# Designing a minibinder against 4-carboxymuconolactone decarboxylase

The target was 4-carboxymuconolactone decarboxylase from Actinomycetes.

Target sequence: MSTPRIEPGGLRELGVVNHAISIVAGKVIGGPRPNIFTTLGRQRRLFRAWLWYSGRMMPGGRLPRHETEMVILHVATLRACEYELNHHRRIGRRVGLSPEQVAHTGDVDWDGWTPREKALLAVASQFVEKRDVDDATWATVRTHLDEAESIELLLLCGQYDSLATTLMTLRVQPENQT

Starting binder: NFEEEMRRFVEEAKEEAKNDHDGKPQVAFKLVMFFAEAMEDADEDSEEALEEFQEFLRIVEEVIAEFQ

Predicted starting complex, target first:
Amino acid sequence: MSTPRIEPGGLRELGVVNHAISIVAGKVIGGPRPNIFTTLGRQRRLFRAWLWYSGRMMPGGRLPRHETEMVILHVATLRACEYELNHHRRIGRRVGLSPEQVAHTGDVDWDGWTPREKALLAVASQFVEKRDVDDATWATVRTHLDEAESIELLLLCGQYDSLATTLMTLRVQPENQT
Amino acid sequence: NFEEEMRRFVEEAKEEAKNDHDGKPQVAFKLVMFFAEAMEDADEDSEEALEEFQEFLRIVEEVIAEFQ
């Protein structure tokens, strides 16, 4: 068990706005205030900007929600970020990912992916592992995604790659619930 | 006043989420961002901020209960 490097905050540390945000997030998921909110929310104004930005992709992006969650799970698997996996497996199932799709995140070569899904996951794999995407992989995803969707995919990959590192560095722990 | 402003915004947010299968997170996101904007210039350590916080939570409880 890891001790978090920065303890989750309450009202005093978060302020009324971020404390309220964390309470609402807990109510939406049916659990306690999520530790990602109560930890990152200690940086009050930056957290609000981060949340607004994240909301433009999830739930508010151009990619279908199940594709957004598929990419998030893939990145979290590649980064071995258990915090993100715990939350996003549940969200992925809620938005339409099958148990088989959830089980095969991290495996671009699984025969169960459609050509479009495989193209998305191939981009995410190279983004995370190589910090670039080669021309062939890019050309393939462009047969499925327009310019705005392609940009969103890259920003989504960057968001969750960076978030995995942040959460792991801070040792953010899972909430004590089932 | 704050409660009246929030309740008008709640109706707008619910209308926009009406056709979304997963409307609860969408409404919740809109409500928290509204509250954050309303409190942008506030002294979050003040008694007034605490009162607004408590009123916001009461309204959120009502709204979330409607998506049960």

Every structure here was computed, and every binding outcome is a prediction rather than a measurement.

Design 1. Versus the starting binder, our first reference, A49S/F53L/L57M was predicted to bind worse. Binder F53 had lain against target V16, H19, A20 and I23, but the smaller leucine reached only V16 and A20. Binder S49 and M57 picked up target V16 and V24, respectively, which may not have made up for the missing ring.

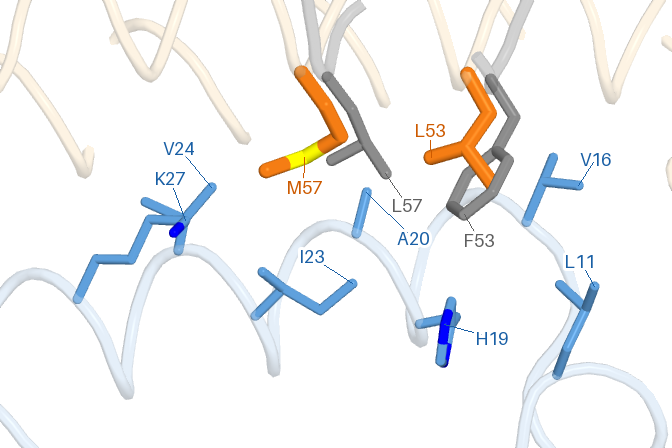
Binder mutations F53L/L57M near target V16, H19, A20 and I23, with old side chains gray, new ones orange and target residues blue. Throughout, dashed lines are the polar contacts of just the one model drawn; the text goes by what most predictions agree on, which may be fewer bonds.

Design 2. Next came K24Q/M39Q/E44N, and predicted binding worsened sharply, with no reliable bound structure. In the reference, binder E44 hydrogen-bonded to the backbone of target V16 and V17 and formed a salt bridge with target R48. Asparagine is shorter and uncharged, a plausible handicap, although binder K24 and M39, which touched target V28 and V17, changed too.

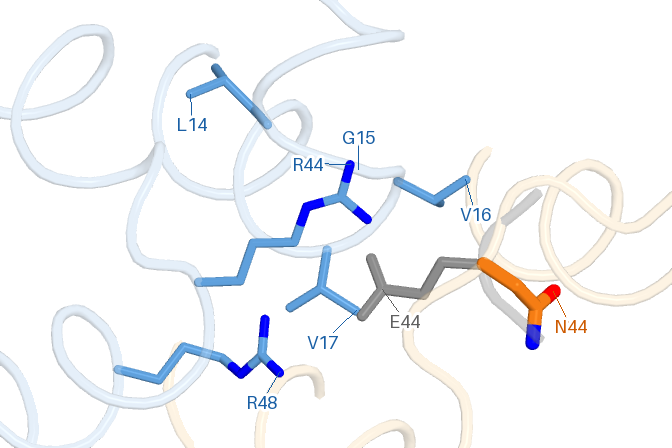
Binder E44N beside target V16, V17, R44 and R48.

Design 3. When D22S/A28D/F29Y/L50F was introduced into the reference, predicted binding declined steeply. The model could not place the binder with confidence, so any explanation is a guess. Serine could not keep binder D22's salt bridge to target R65, and A28D put a charge near the greasy target V24 and V28.

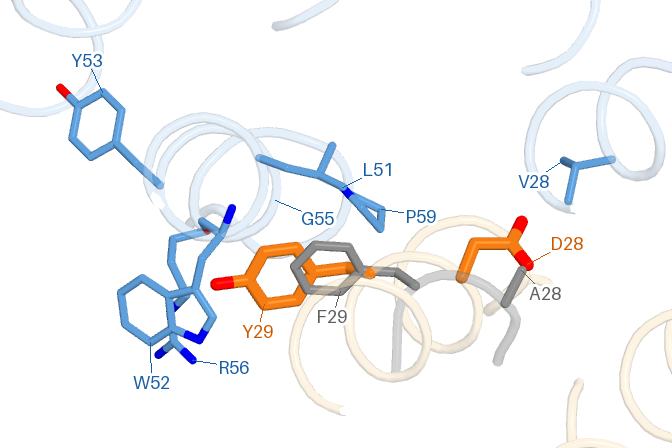
Binder F29Y/A28D, laid onto the reference pose, near target V28, L51, W52 and G55.

Design 4. D20W/A28I/F29Q/E61W seemed highly unfavorable to predicted binding, and its pose was uncertain. It removed two acids, binder D20 and E61, that had paired with target R65 and K27. It also put a polar amide where binder F29 had covered target L51, W52 and G55.

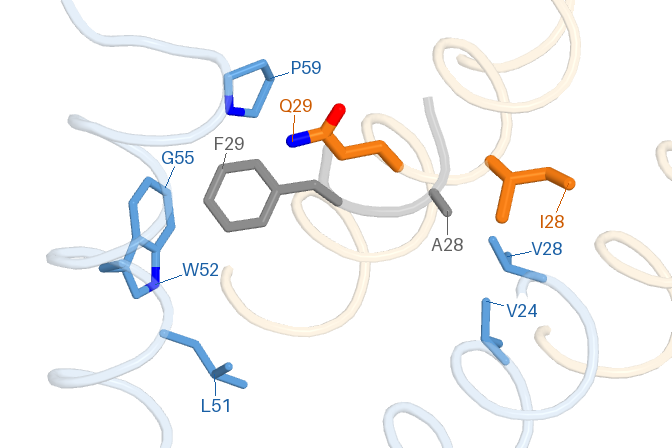
Binder F29Q/A28I near target V28, L51, W52 and G55.

Design 5. For the F29L/A36E/E61L variant, predicted binding strength shrank greatly, again without a dependable pose. The binder gave up its ring at 29 and its salt bridge to target K27. Glutamate at binder 36 might have paired with target R48, but it also brought charge close to the hydrophobic target V17.

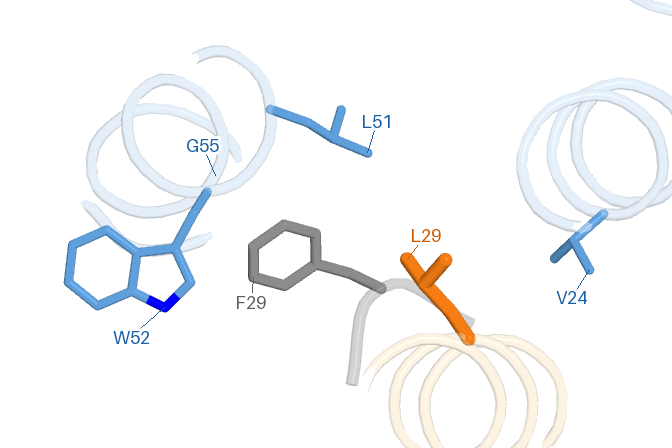
Binder F29L, laid onto the reference pose, near target L51, W52 and G55.

Design 6. In the model, Q26I/A36I/F53Y appeared to leave the binder better at binding, and it became the reference. Binder positions 26 and 36 had only grazed the target; now I26 rested on target P59 and R65, and I36 on target I21 and R48. Binder Y53 lost target I23 but gained a hydrogen bond to target H19. Elsewhere, binder D22 added a salt bridge to target R94, while binder F29 left target L51 and W52. Fuller packing and new polar contacts probably helped, though no single mutation can be credited.

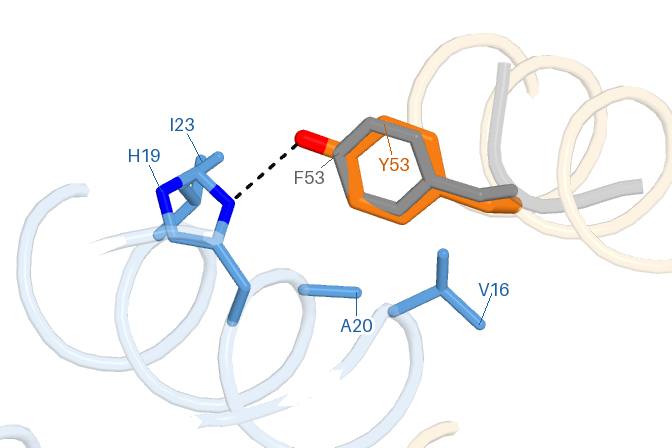
Binder F53Y against target V16, H19, A20 and I23.

Design 7. Versus the new reference, D22F/K24E/F29W/E44A was predicted to bind far worse and found no convincing pose. Binder D22 had paired with target R65 and R94, and binder E44 with target R44 and R48. Losing acids in both loops may have cost the binder its grip on these arginines.

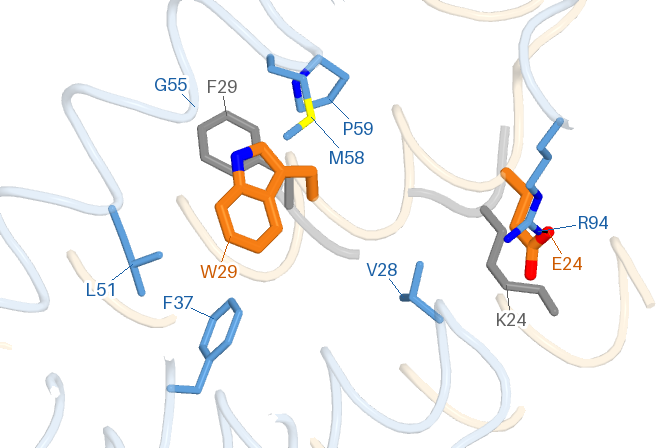
Binder F29W/K24E near target V28, G55, P59 and R94.

Design 8. Then came H21P/E44V/F56V, and predicted binding worsened greatly, leaving the pose unresolved. Proline could not supply binder H21's hydrogen bond to the backbone of target R94, nor valine the polar contacts of binder E44. The binder also lost the F56 ring that had covered target A20 and V24.

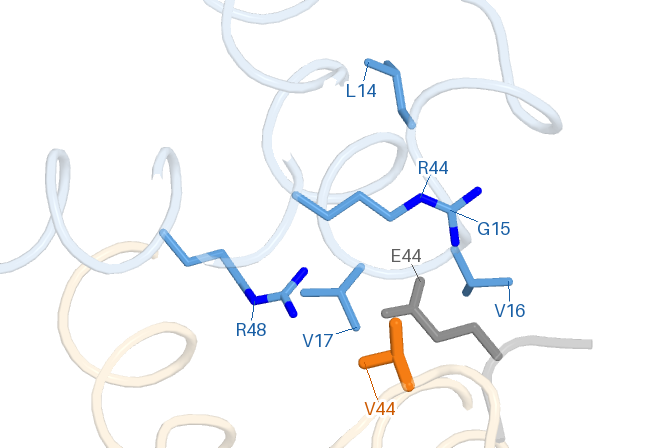
Binder E44V beside target V16, V17, R44 and R48.

Design 9. When K24H/E37L/M39G/Q68A entered the reference, predicted binding fell steeply, with no trustworthy placement. Binder E37 and Q68 had contributed little contact, whereas K24 and M39 had leaned on target V28 and V17. Glycine at 39 removed a side chain entirely and may also have loosened the binder's second helix.

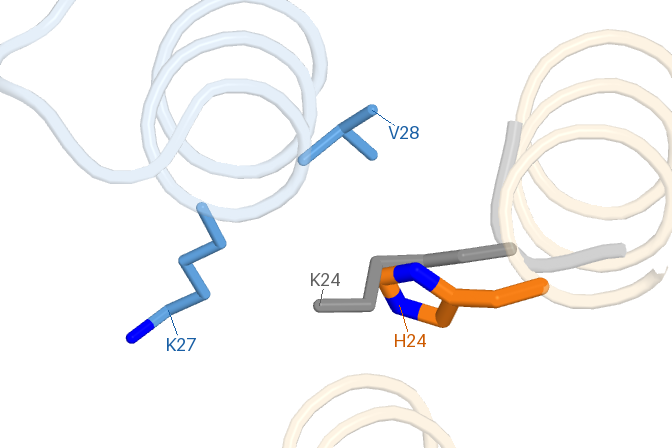
Binder K24H near target K27 and V28.

Design 10. K24I/F35H/E44Q/E61W looked very unfavorable to predicted binding, and no clear pose emerged. Glutamine kept binder E44's length but not its charge, and tryptophan at binder 61 could not form a salt bridge with target K27. Histidine was probably also a poorer partner than binder F35 for the nonpolar target V17 and A20.

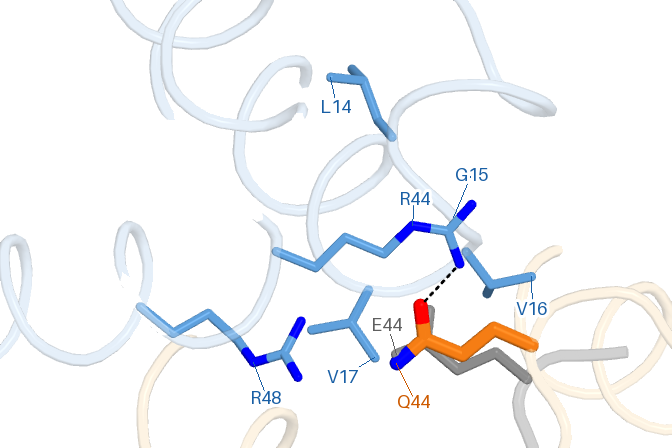
Binder E44Q beside target V16, V17, R44 and R48.

Design 11. For H21G/D22Y/K24N/V60H, predicted binding strength dropped a long way. Binder Y22 lay against target P59 and R65, but D22's salt bridges and backbone hydrogen bond were gone. Binder G21 and N24 made no lasting contact, while H60 still touched target V24. New packing apparently could not replace the loop's polar network.

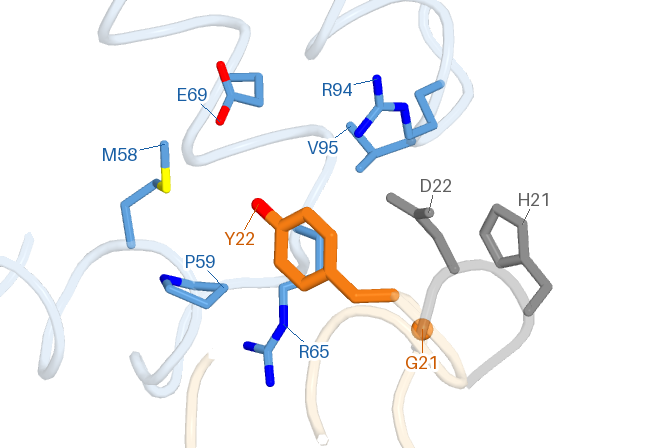
Binder D22Y/H21G near target P59, R65 and R94.

Design 12. In the model, I26V/E44K/A49T left the binder much worse at binding. Binder K44 kept none of the glutamate's contacts, as might be expected of a positive charge facing target R44 and R48. The shorter binder V26 held target P59 but lost R65, and binder T49 made no stable contact.

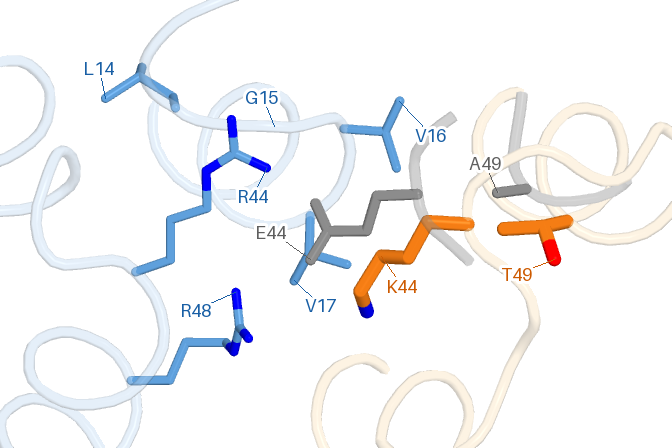
Binder E44K/A49T near target V16, V17, R44 and R48.

Design 13. Versus the reference, D22E/I26L/E40D/Q68L was predicted to bind far worse. Binder E22 kept the salt bridge to target R65 but lost the backbone hydrogen bond and the bridge to target R94. Binder D20 and L26 also let go of target R65, while binder D40 gained a bridge to target R45. This suggests that side-chain length and shape mattered around target R65, as well as charge.

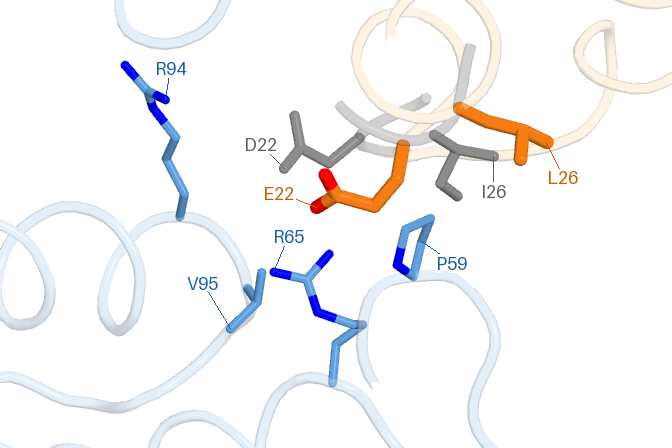
Binder D22E/I26L near target P59, R65 and R94.

Design 14. Next was K24V/F35Q/Q68H, and predicted binding worsened markedly. Binder Q35 touched target V17 but no longer A20, and binder V24 only brushed target V28. Binder position 68 stayed away from the interface. Thinner hydrophobic cover is a plausible cause, though these few changes hardly explain so large a drop.

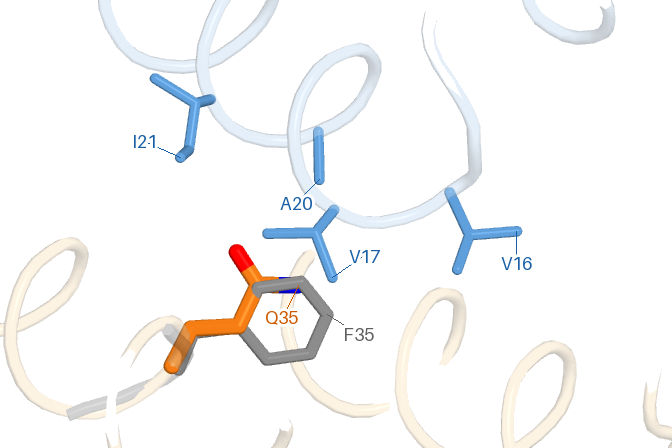
Binder F35Q near target V17 and A20.

Design 15. When D22W/P25F/A28I/F29V was introduced, predicted binding declined sharply. Binder W22 settled against target R94 and V95 and hydrogen-bonded to the R94 backbone, but both salt bridges vanished. Binder F25 and I28 met target V28, while binder V29 kept target P59 and lost G55. Extra packing, including some farther along the helix, seemingly did not offset the losses.

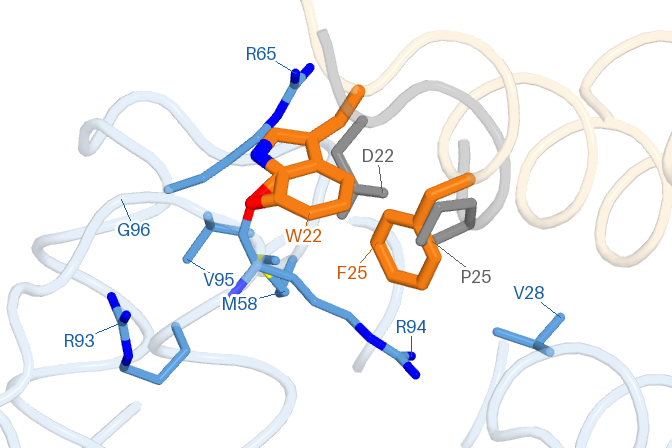
Binder D22W/P25F near target V28, R65, R94 and V95.

Design 16. K24W/I26M/F29T seemed unfavorable to predicted binding. Binder W24 spread across target K27 and V28, but binder M26 and T29 lost touch with the target, giving up the packing around target P59. Binder D22 also lost its hydrogen bond to target R65 and its bridge to R94, so the effects probably reached beyond the mutated sites.

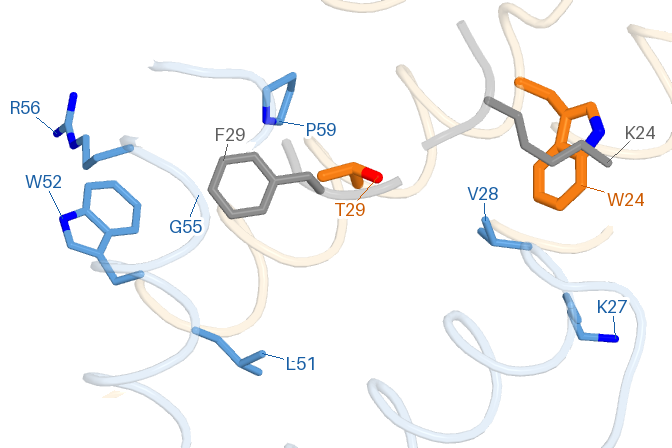
Binder F29T/K24W near target K27, V28, G55 and P59.

Design 17. For H21I/P25A/E40K/A49G, predicted binding strength shrank. Binder I21 traded a hydrogen bond to the target R94 backbone for packing on target V95, and binder A25 only skimmed target V28. The backbone hydrogen bonds from binder 40 to target R45 and from binder D22 to target R65 disappeared too. These small losses may have added up.

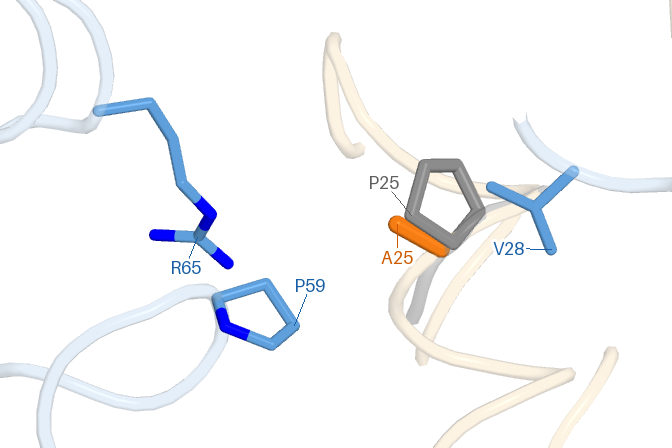
Binder P25A near target V28, P59 and R65.

Design 18. In the model, A28G/F29Y/V32A/E55I appeared to improve binding, and it became the reference. Binder Y29 lay against target W52 and G55 and hydrogen-bonded to the W52 backbone, which phenylalanine's side chain cannot do. Binder A32 kept target I21 but lost V24, G28 stayed marginal, and I55 stayed off the interface. The smaller side chains at 28 and 32 may have let the helix settle differently. F29Y had also been part of design 3, so any benefit likely depended on its surroundings.

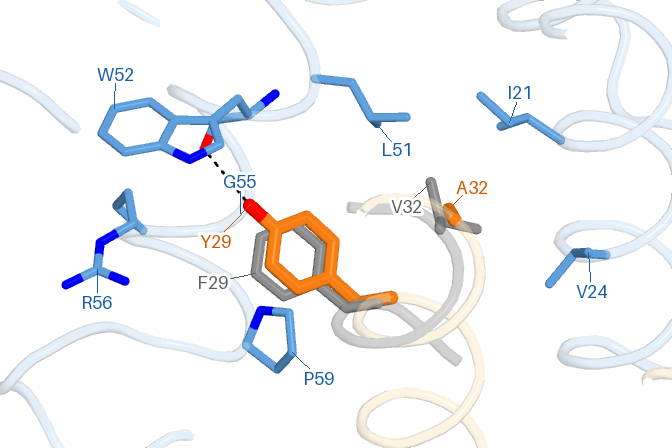
Binder F29Y/V32A near target I21, V24, W52 and G55.

The best binder overall was design 18, which carried Q26I/A36I/F53Y plus A28G/F29Y/V32A/E55I. It had a confidently modeled interface and was predicted to bind far better than the starting binder.

Final binder: NFEEEMRRFVEEAKEEAKNDHDGKPIVGYKLAMFFIEAMEDADEDSEEALEEYQIFLRIVEEVIAEFQ

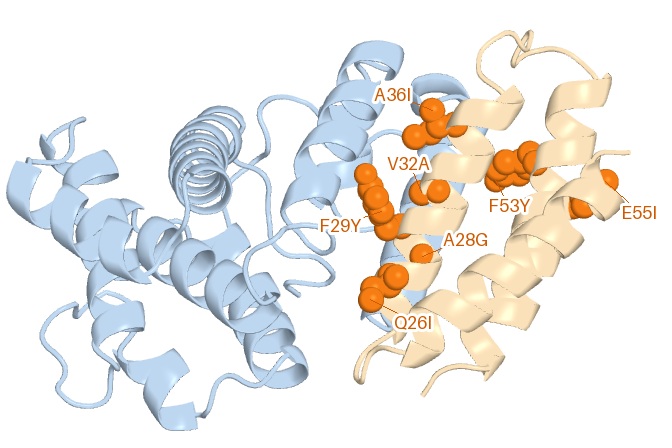
The final complex, with the target pale blue, the binder pale orange and side chains that differ from the start as orange spheres.

So what did this target want? Mutations always came in groups, so the lessons for individual positions are inferences. The predictions favored a broad hydrophobic face, with binder F35, I36, M39, F56, L57 and V60 covering the target helix from V17 to V24, binder M33 on target L51 and W52, and binder I26 on target P59. They also favored tyrosines at binder 29 and 53, which combined packing with hydrogen bonds to target W52 and H19, and accommodated small residues at binder 28 and 32.

Around that face, the predictions favored acids opposite the target's positive charges: binder D20 and D22 at target R65, D22 also at target R94, E44 at target R44 and R48, and E61 at target K27. Every design that replaced binder D22, K24 or E44 scored worse, even when the change was as mild as D22E. The predictions argued against trading those acids for hydrophobic bulk, putting a positive charge at binder 44, or replacing the rings at binder 29, 35, 53 and 56 with smaller side chains.